The binder covers a largely loop-built surface of a thioredoxin domain-containing protein from Gammaproteobacteria, where exposed leucines and prolines lie among charged side chains. Every structure and outcome here comes from a model's prediction of the interface, and none from a laboratory measurement.

Target sequence: MNRLTALRTMLWAALMAASSAAVGAPPGGVPGIAPGSPAPEIAGPMLRGEPLRLSGLRGKVVLVDFWASYCGPCILAMPEINRIRTDLHAQGHAQHFEVVGVAMDRESDKAEQFLGRVSVDYPIIIDTLGLAAHSYGVWRLPATYLIDAEGTIQRIWYGFGDTFAADIRHYAEAFLAARDGPDAP

Starting binder, a 70-residue minibinder with three helices: DYDHYQKMKEQEEEFAKKYEKLLEKIKSGEGSAEEIAKEQKKLQKMYKKMKKEDPEFFKEHQKEFQKAFQ

Predicted structure:
Amino acid sequence: MNRLTALRTMLWAALMAASSAAVGAPPGGVPGIAPGSPAPEIAGPMLRGEPLRLSGLRGKVVLVDFWASYCGPCILAMPEINRIRTDLHAQGHAQHFEVVGVAMDRESDKAEQFLGRVSVDYPIIIDTLGLAAHSYGVWRLPATYLIDAEGTIQRIWYGFGDTFAADIRHYAEAFLAARDGPDAP
Amino acid sequence: DYDHYQKMKEQEEEFAKKYEKLLEKIKSGEGSAEEIAKEQKKLQKMYKKMKKEDPEFFKEHQKEFQKAFQ
């Protein structure tokens, strides 16, 4: 297979993956993306906040939430994530906890319209080319990744359910506490 | 017709090369967050322009790709 054919295949795979994110996928869809794995880099244009790279958030526990305007459950999940962020920041974790939203919409205006109806305060990257979705192998929405201060994925949630917020808060608090671990003074 | 098809294939190839280069740049940590965002916006404009010029070209390629994944 020549390089041009391989490049076309990669391009269409990435574009197709982003287009079919609402369709369920088998667990472990992208080799090497699992709890214990390094979090793939994220960078891109912003709907909210200043340009960022995920790697620039080392030292913080980071919750990465993939969503899209066409994701029905995301209208319920995102306010809960925002409440967790607000609460943890008010509890003194503002310098060590952050949320990064990744909108998977192909058209940024669709994502902006959605944000007019779902008020959140955290930074949001718009992934119109599927670069982040491809790197994470996102196959269904919402997809939420808890990343520790060293940049390691510790938990992954697919979908939204009754225990969604409680689970995320529990693990975020646990990894915030672990940041101060046995090596702390 | 042939000339138009060949033009669209060449544009797709150029886009695919730029896409791969940008993905590798992100993965390697090369470039600031601002530079990456700017390059993605340029590449998105290129994608939109290509799709507007020949929407049927893109529909046919998506169908072929989906069939190959059957």

At the start, binder helices 1 and 2 cover target Leu129 and Leu131, and the turn between them meets target Arg53. Helices 1 and 3 also lie against the target's N-terminal stretch, from Arg3 to Met16. Mutations always refer to the binder.

## Candidate 1

Glu20Pro replaces a helix 1 glutamate that forms a salt bridge with target Arg3 and rests against target Leu7 and Met10. Predicted binding is greatly reduced, and the starting design remains the current lead. The model cannot place this binder reliably. Proline lacks a backbone amide hydrogen and probably disrupts the helix.

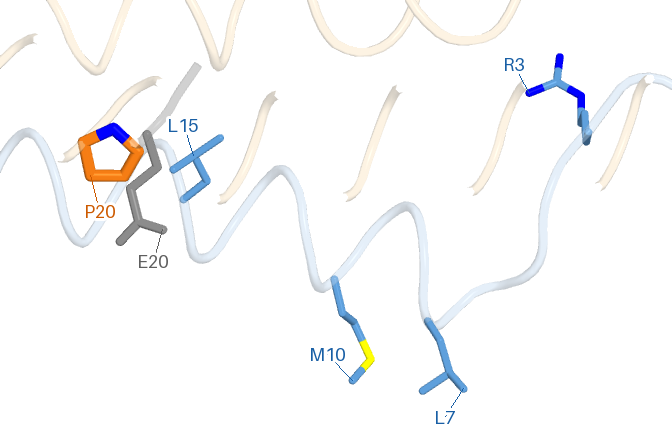
Glu20Pro near target Arg3, Leu7, Met10 and Leu15, with the old side chain gray, the new one orange and target residues blue. Only one of the repeated predictions is pictured each time, with dashes for its possible hydrogen bonds; the discussion ignores those that don't recur across predictions.

## Candidate 2

Gln44Tyr comes with Phe69Arg. Gln44, in helix 2, lies against target Thr128 and Leu129 and hydrogen-bonds to target Thr128 and the Arg106 backbone. Phe69, in helix 3, has no lasting contact.

The pair is more likely to bind, by the model, and becomes the current lead. Tyr44 keeps the packing and the backbone bond, and trades the bond to target Thr128 for one to Glu107. Arg69 stays out of contact. A ring that covers more surface while still offering a hydroxyl is the likelier explanation, though neither mutation is tested alone.

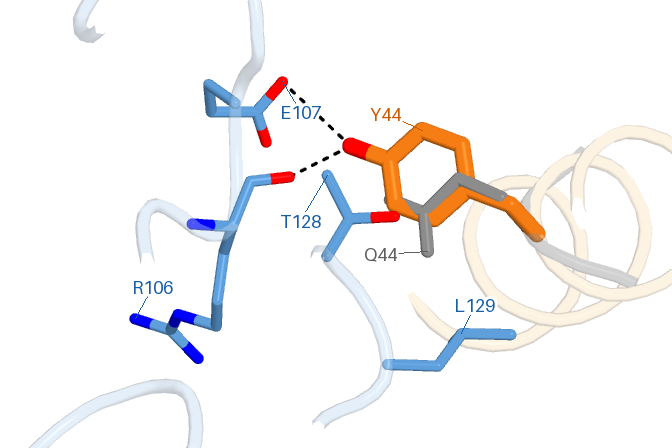
Gln44Tyr with target Arg106, Glu107, Thr128 and Leu129.

## Candidate 3

This candidate combines Ala16Ser, Leu23His, Lys27Ser and Leu43Arg. In helix 1, Ala16 touches target Leu7, Leu23 sits on target Leu131, and Lys27 grazes target Glu41 and Ser135. Leu43, in helix 2, meets target Leu129.

Predicted binding is sharply reduced, so all four are dropped. Ser16 contacts target Arg8 and Trp12, Ser27 loses touch, and the salt bridge from Glu20 to target Arg3 disappears. His23 and Arg43 still reach the target leucines, but burying polar groups there is plausibly costly.

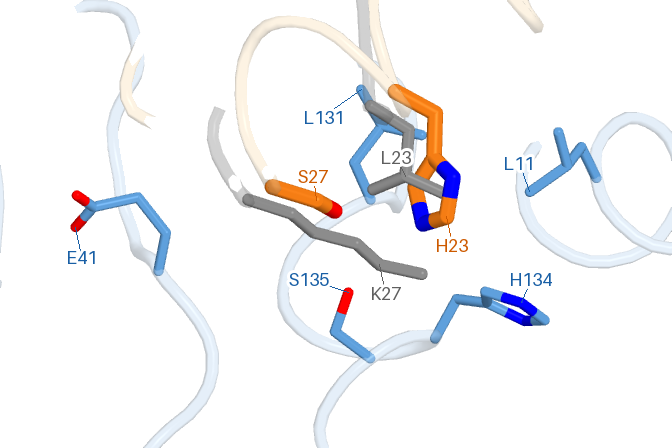
Leu23His and Lys27Ser with target Leu11, Glu41, Leu131, His134 and Ser135.

## Candidate 4

Ala33Leu enlarges a helix 2 residue that nestles against target Pro51 and Leu52. By the model, this design is less likely to bind, and alanine stays. Leu33 additionally reaches target Arg53, whose hydrogen bonds to the backbone of binder Ile26 and Glu30 give way to one with Gly29. The extra bulk appears to disturb the fit of the turn.

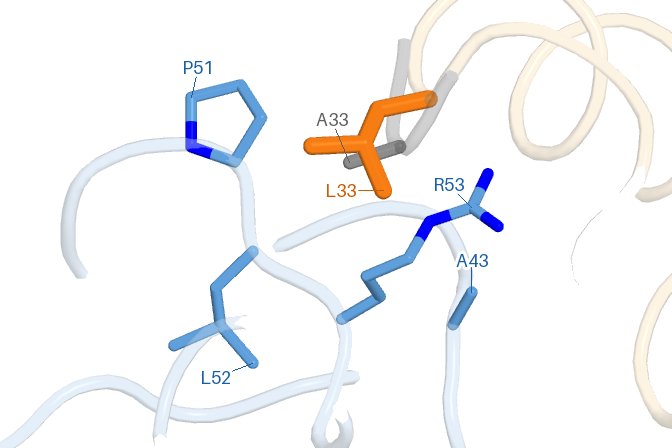
Ala33Leu with target Ala43, Pro51, Leu52 and Arg53.

## Candidate 5

Glu20Gln removes the charge from the helix 1 residue that pairs with target Arg3 and touches target Leu7 and Met10. Predicted binding is essentially unchanged, and the current lead stands. Gln20 keeps the packing without the salt bridge, suggesting that the charge matters little and that proline's problem lay in the backbone.

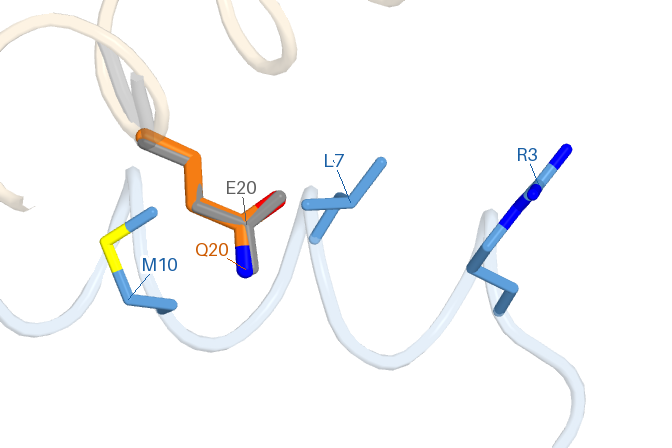
Glu20Gln with target Arg3, Leu7 and Met10.

## Candidate 6

Gln66Glu adds a charge in helix 3, where Gln66 leans on target Met16. The design is about as likely to bind as before, by the model, and is not adopted. Glu66 makes the same contact, as might be expected of a side chain so similar in shape.

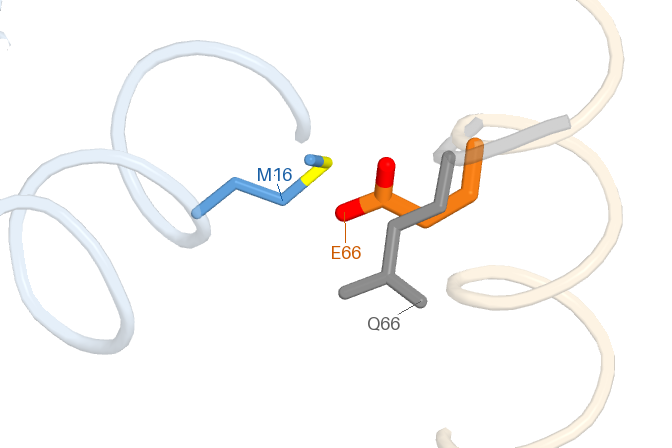
Gln66Glu beside target Met16.

## Candidate 7

Phe15Ile and Glu20Phe in helix 1 accompany Ala33Gln and Ile36Tyr in helix 2. On the target, Phe15 touches Leu11, Glu20 meets Arg3, Leu7 and Met10, Ala33 sits against Pro51 and Leu52, and Ile36 rests on Ala43.

The result is far less likely to bind, by the model, and is discarded. No dependable arrangement of the complex emerges. Crowding at positions 33 and 36 would fit the Ala33Leu result, but no single mutation can be blamed.

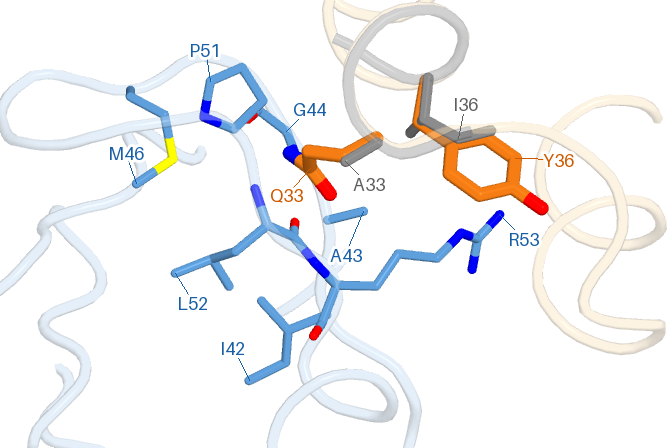
Ala33Gln and Ile36Tyr laid onto the earlier design's pose, with target Ile42, Ala43, Gly44, Met46, Pro51, Leu52 and Arg53.

## Candidate 8

Here the mutations are Lys9Glu, Glu12Phe and Lys27Gln in helix 1, and Gln62Met in helix 3. Lys9 sits near the like-charged target Arg8, while Glu12 forms a salt bridge with that arginine and hydrogen-bonds to target Trp12. Lys27 brushes target Glu41 and Ser135, and Gln62 brushes target Trp12 and Met16.

Predicted binding is improved, and all four carry forward into the current lead. Gln27 fits against target Pro40 and Glu41, hydrogen-bonding to the Glu41 backbone and to Ser135. Glu9 only skims target Thr5, and neither Phe12 nor Met62 holds a contact.

The binder also shifts. Phe15 moves from target Leu11 to Leu129, Arg69 bonds to target His134, and contacts with target Leu4 and Leu7 fade. Glutamine's amide, which both donates and accepts hydrogen bonds, may explain the gain, but so may the removed repulsion or the new pose.

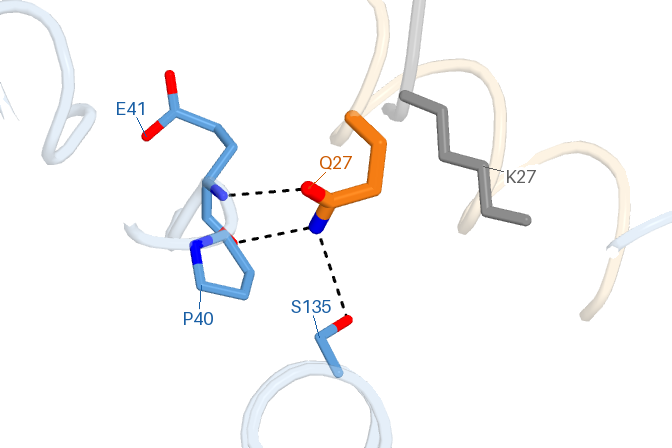
Lys27Gln with target Pro40, Glu41 and Ser135.

## Candidate 9

Tyr19Trp enlarges a helix 1 aromatic that lies over target Leu129 and Leu131 and hydrogen-bonds to the Leu129 backbone. The model finds this design more likely to bind, making it the current lead.

Trp19 keeps the backbone bond and now spans target Leu131 and His134. Elsewhere, Lys51 gains a salt bridge with target Glu107, and Arg69's bond to target His134 becomes a backbone one. The indole probably suits this spot by pairing a broad nonpolar face with a hydrogen-bond donor.

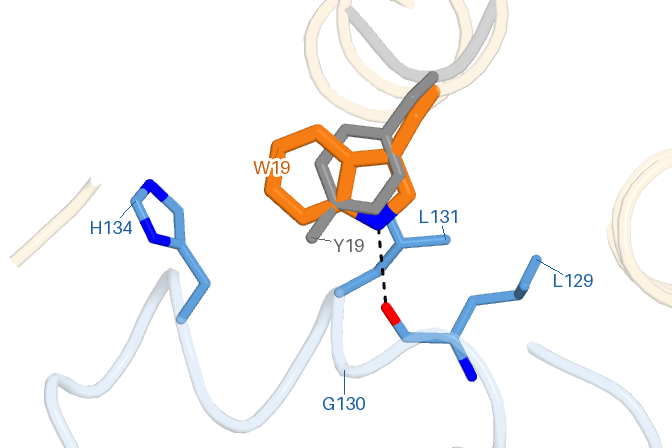
Tyr19Trp with target Leu129, Gly130, Leu131 and His134.

## Candidate 10

Leu23Glu changes a helix 1 residue resting on target Leu131. Predicted binding is heavily reduced, and leucine is kept. Glu23 still touches that leucine, but Trp19 loses its backbone bond and its contact with target His134, and Phe15 leaves target Leu129. A carboxylate shielded from water likely unsettles the whole nonpolar cluster, in keeping with the earlier candidate carrying histidine here.

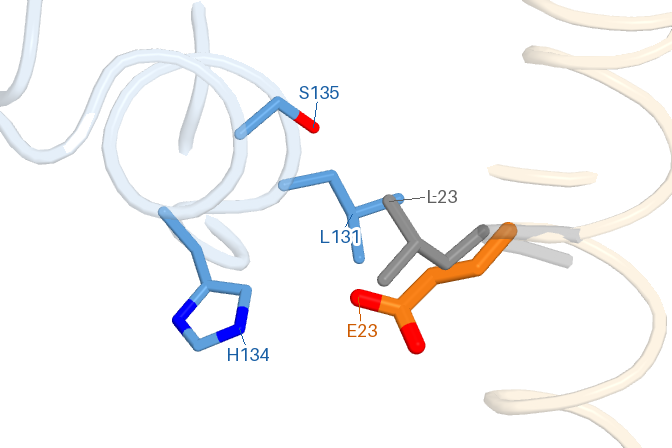
Leu23Glu with target Leu131, His134 and Ser135.

## Candidate 11

Phe15Met is paired with Glu34Asp. Phe15, in helix 1, covers target Leu129, and Glu34, in helix 2, lies against target Pro51.

With predicted binding reduced, neither is retained. Met15 contacts target Trp12 instead, and the shorter Asp34 scarcely reaches the proline. Tyr47 also leaves target Leu129, and Lys51 loses its salt bridge. Uncovering target Leu129 is a plausible cause, although the mutations are not separated.

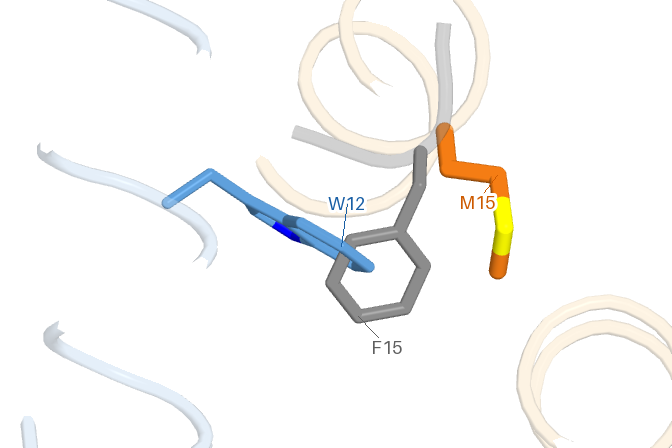
Phe15Met beside target Trp12, with the old binder laid onto the new pose.

## Candidate 12

The next mutations are Ile26Asp and Lys41Tyr. Ile26, late in helix 1, touches target Glu41 and bonds through its backbone to target Arg53. Lys41, in helix 2, rests on target Pro45.

This design is much less likely to bind, by the model, and the current lead holds. Asp26 keeps only the backbone bond, Tyr41 finds no stable partner, and Tyr44 and Tyr47 lift off target Leu129. Aspartate may be repelled by target Glu41 and is a poor helix former, but the tyrosine could share the blame.

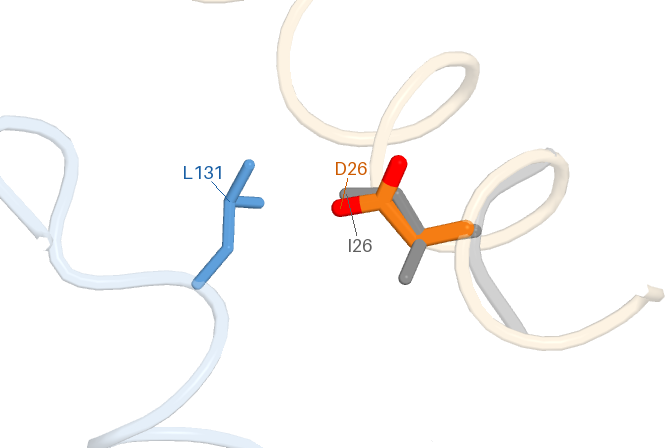
Ile26Asp with target Leu131, the old binder laid onto the new pose.

## Candidate 13

Leu22Phe in helix 1 joins Tyr47His in helix 2. Leu22 contacts target Leu131, and Tyr47 contacts target Leu129. Predicted binding is reduced by a wide margin, and both are rejected. The model gives no trustworthy placement, so contacts cannot explain the result. Phenylalanine might crowd the cluster, or histidine might be too small and polar for it.

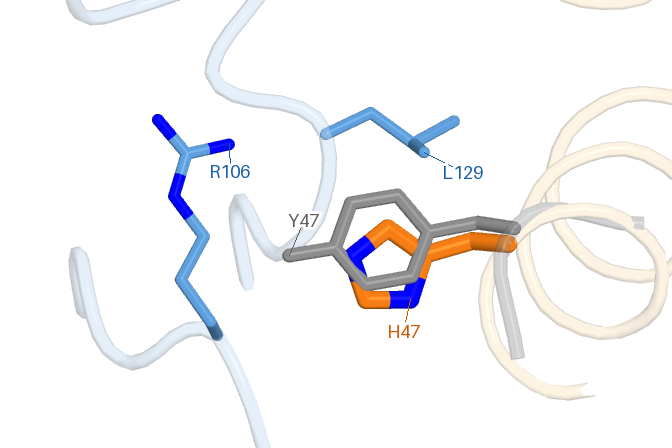
Tyr47His laid onto the earlier design's pose, with target Arg106 and Leu129.

## Candidate 14

Gln11Leu, Trp19His, Glu34Ala and Gln66Glu span all three helices. Gln11 has no regular partner, while Trp19 bonds to the target Leu129 backbone and covers target Leu131 and His134. Glu34 touches target Pro51, and Gln66 now grazes target Arg106.

The combination is less likely to bind, by the model, and is set aside. Leu11 stays free, Ala34 still meets the proline, and Glu66 gains a salt bridge with target Arg106. His19 keeps the backbone bond and target Leu131 but misses His134, and Arg69 loses its bond to that histidine. The smaller ring is the leading suspect, given the gain with tryptophan.

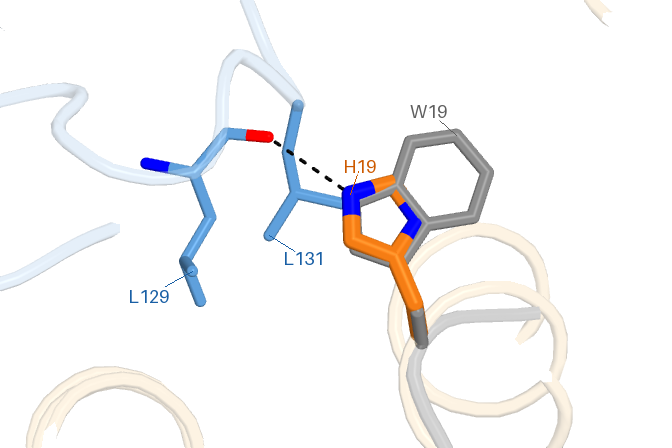
Trp19His with target Leu129 and Leu131, the old binder laid onto the new pose.

## Candidate 15

Glu34Thr shortens the helix 2 side chain lying against target Pro51. The model leaves predicted binding about unchanged, and glutamate stays. Thr34 hardly reaches the proline, so this contact seems dispensable. That points toward the accompanying mutations in candidates 11 and 14, without clearing aspartate or alanine.

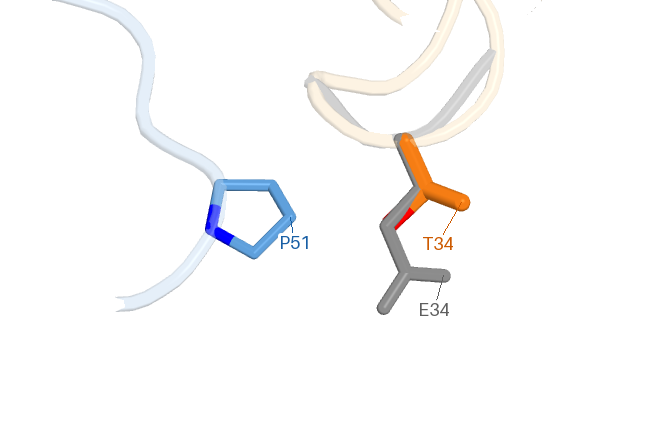
Glu34Thr beside target Pro51, with the old binder laid onto the new pose.

## The resulting design

The best design overall is candidate 9: DYDHYQKMEEQFEEFAKKWEKLLEKIQSGEGSAEEIAKEQKKLYKMYKKMKKEDPEFFKEHMKEFQKARQ

It carries Lys9Glu, Glu12Phe, Tyr19Trp, Lys27Gln, Gln44Tyr, Gln62Met and Phe69Arg. Its predicted binding is greatly improved over the start, and the model is confident in the interface.

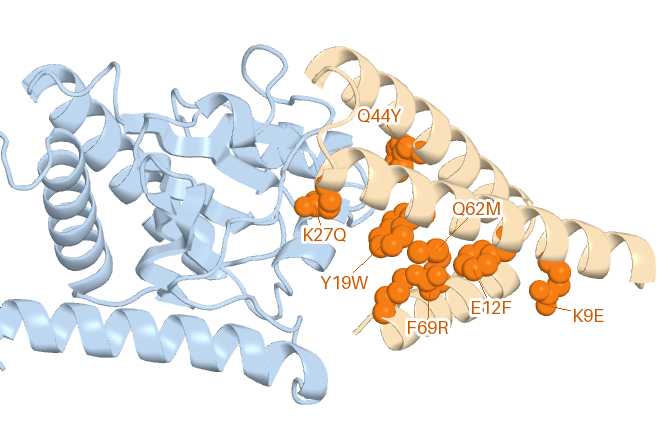
The whole final complex, with the target pale blue, the binder pale orange and side chains that differ from the start as orange spheres.

## What this target wants

The predictions favor nonpolar cover for target Leu129 and Leu131, supplied by binder Phe15, Trp19, Leu22, Leu23, Leu43, Tyr44 and Tyr47. Single mutations give the firmest evidence: position 19 prefers a large aromatic with a hydrogen-bond donor, and position 23 prefers leucine to an acid.

Around that cluster, they favor side chains that both pack and hydrogen-bond, such as Gln27 by target Glu41 and Ser135, and Tyr44 by target Arg106, though both arrived with other mutations. Near target Arg53, they favor a small residue at binder position 33 and probably a nonpolar one at 26. Position 34 has some freedom, and the target's N-terminal stretch makes no steady contact in the final interface.

The predictions argue against proline within helix 1, polar or charged groups against the target leucines, and added bulk beside the turn.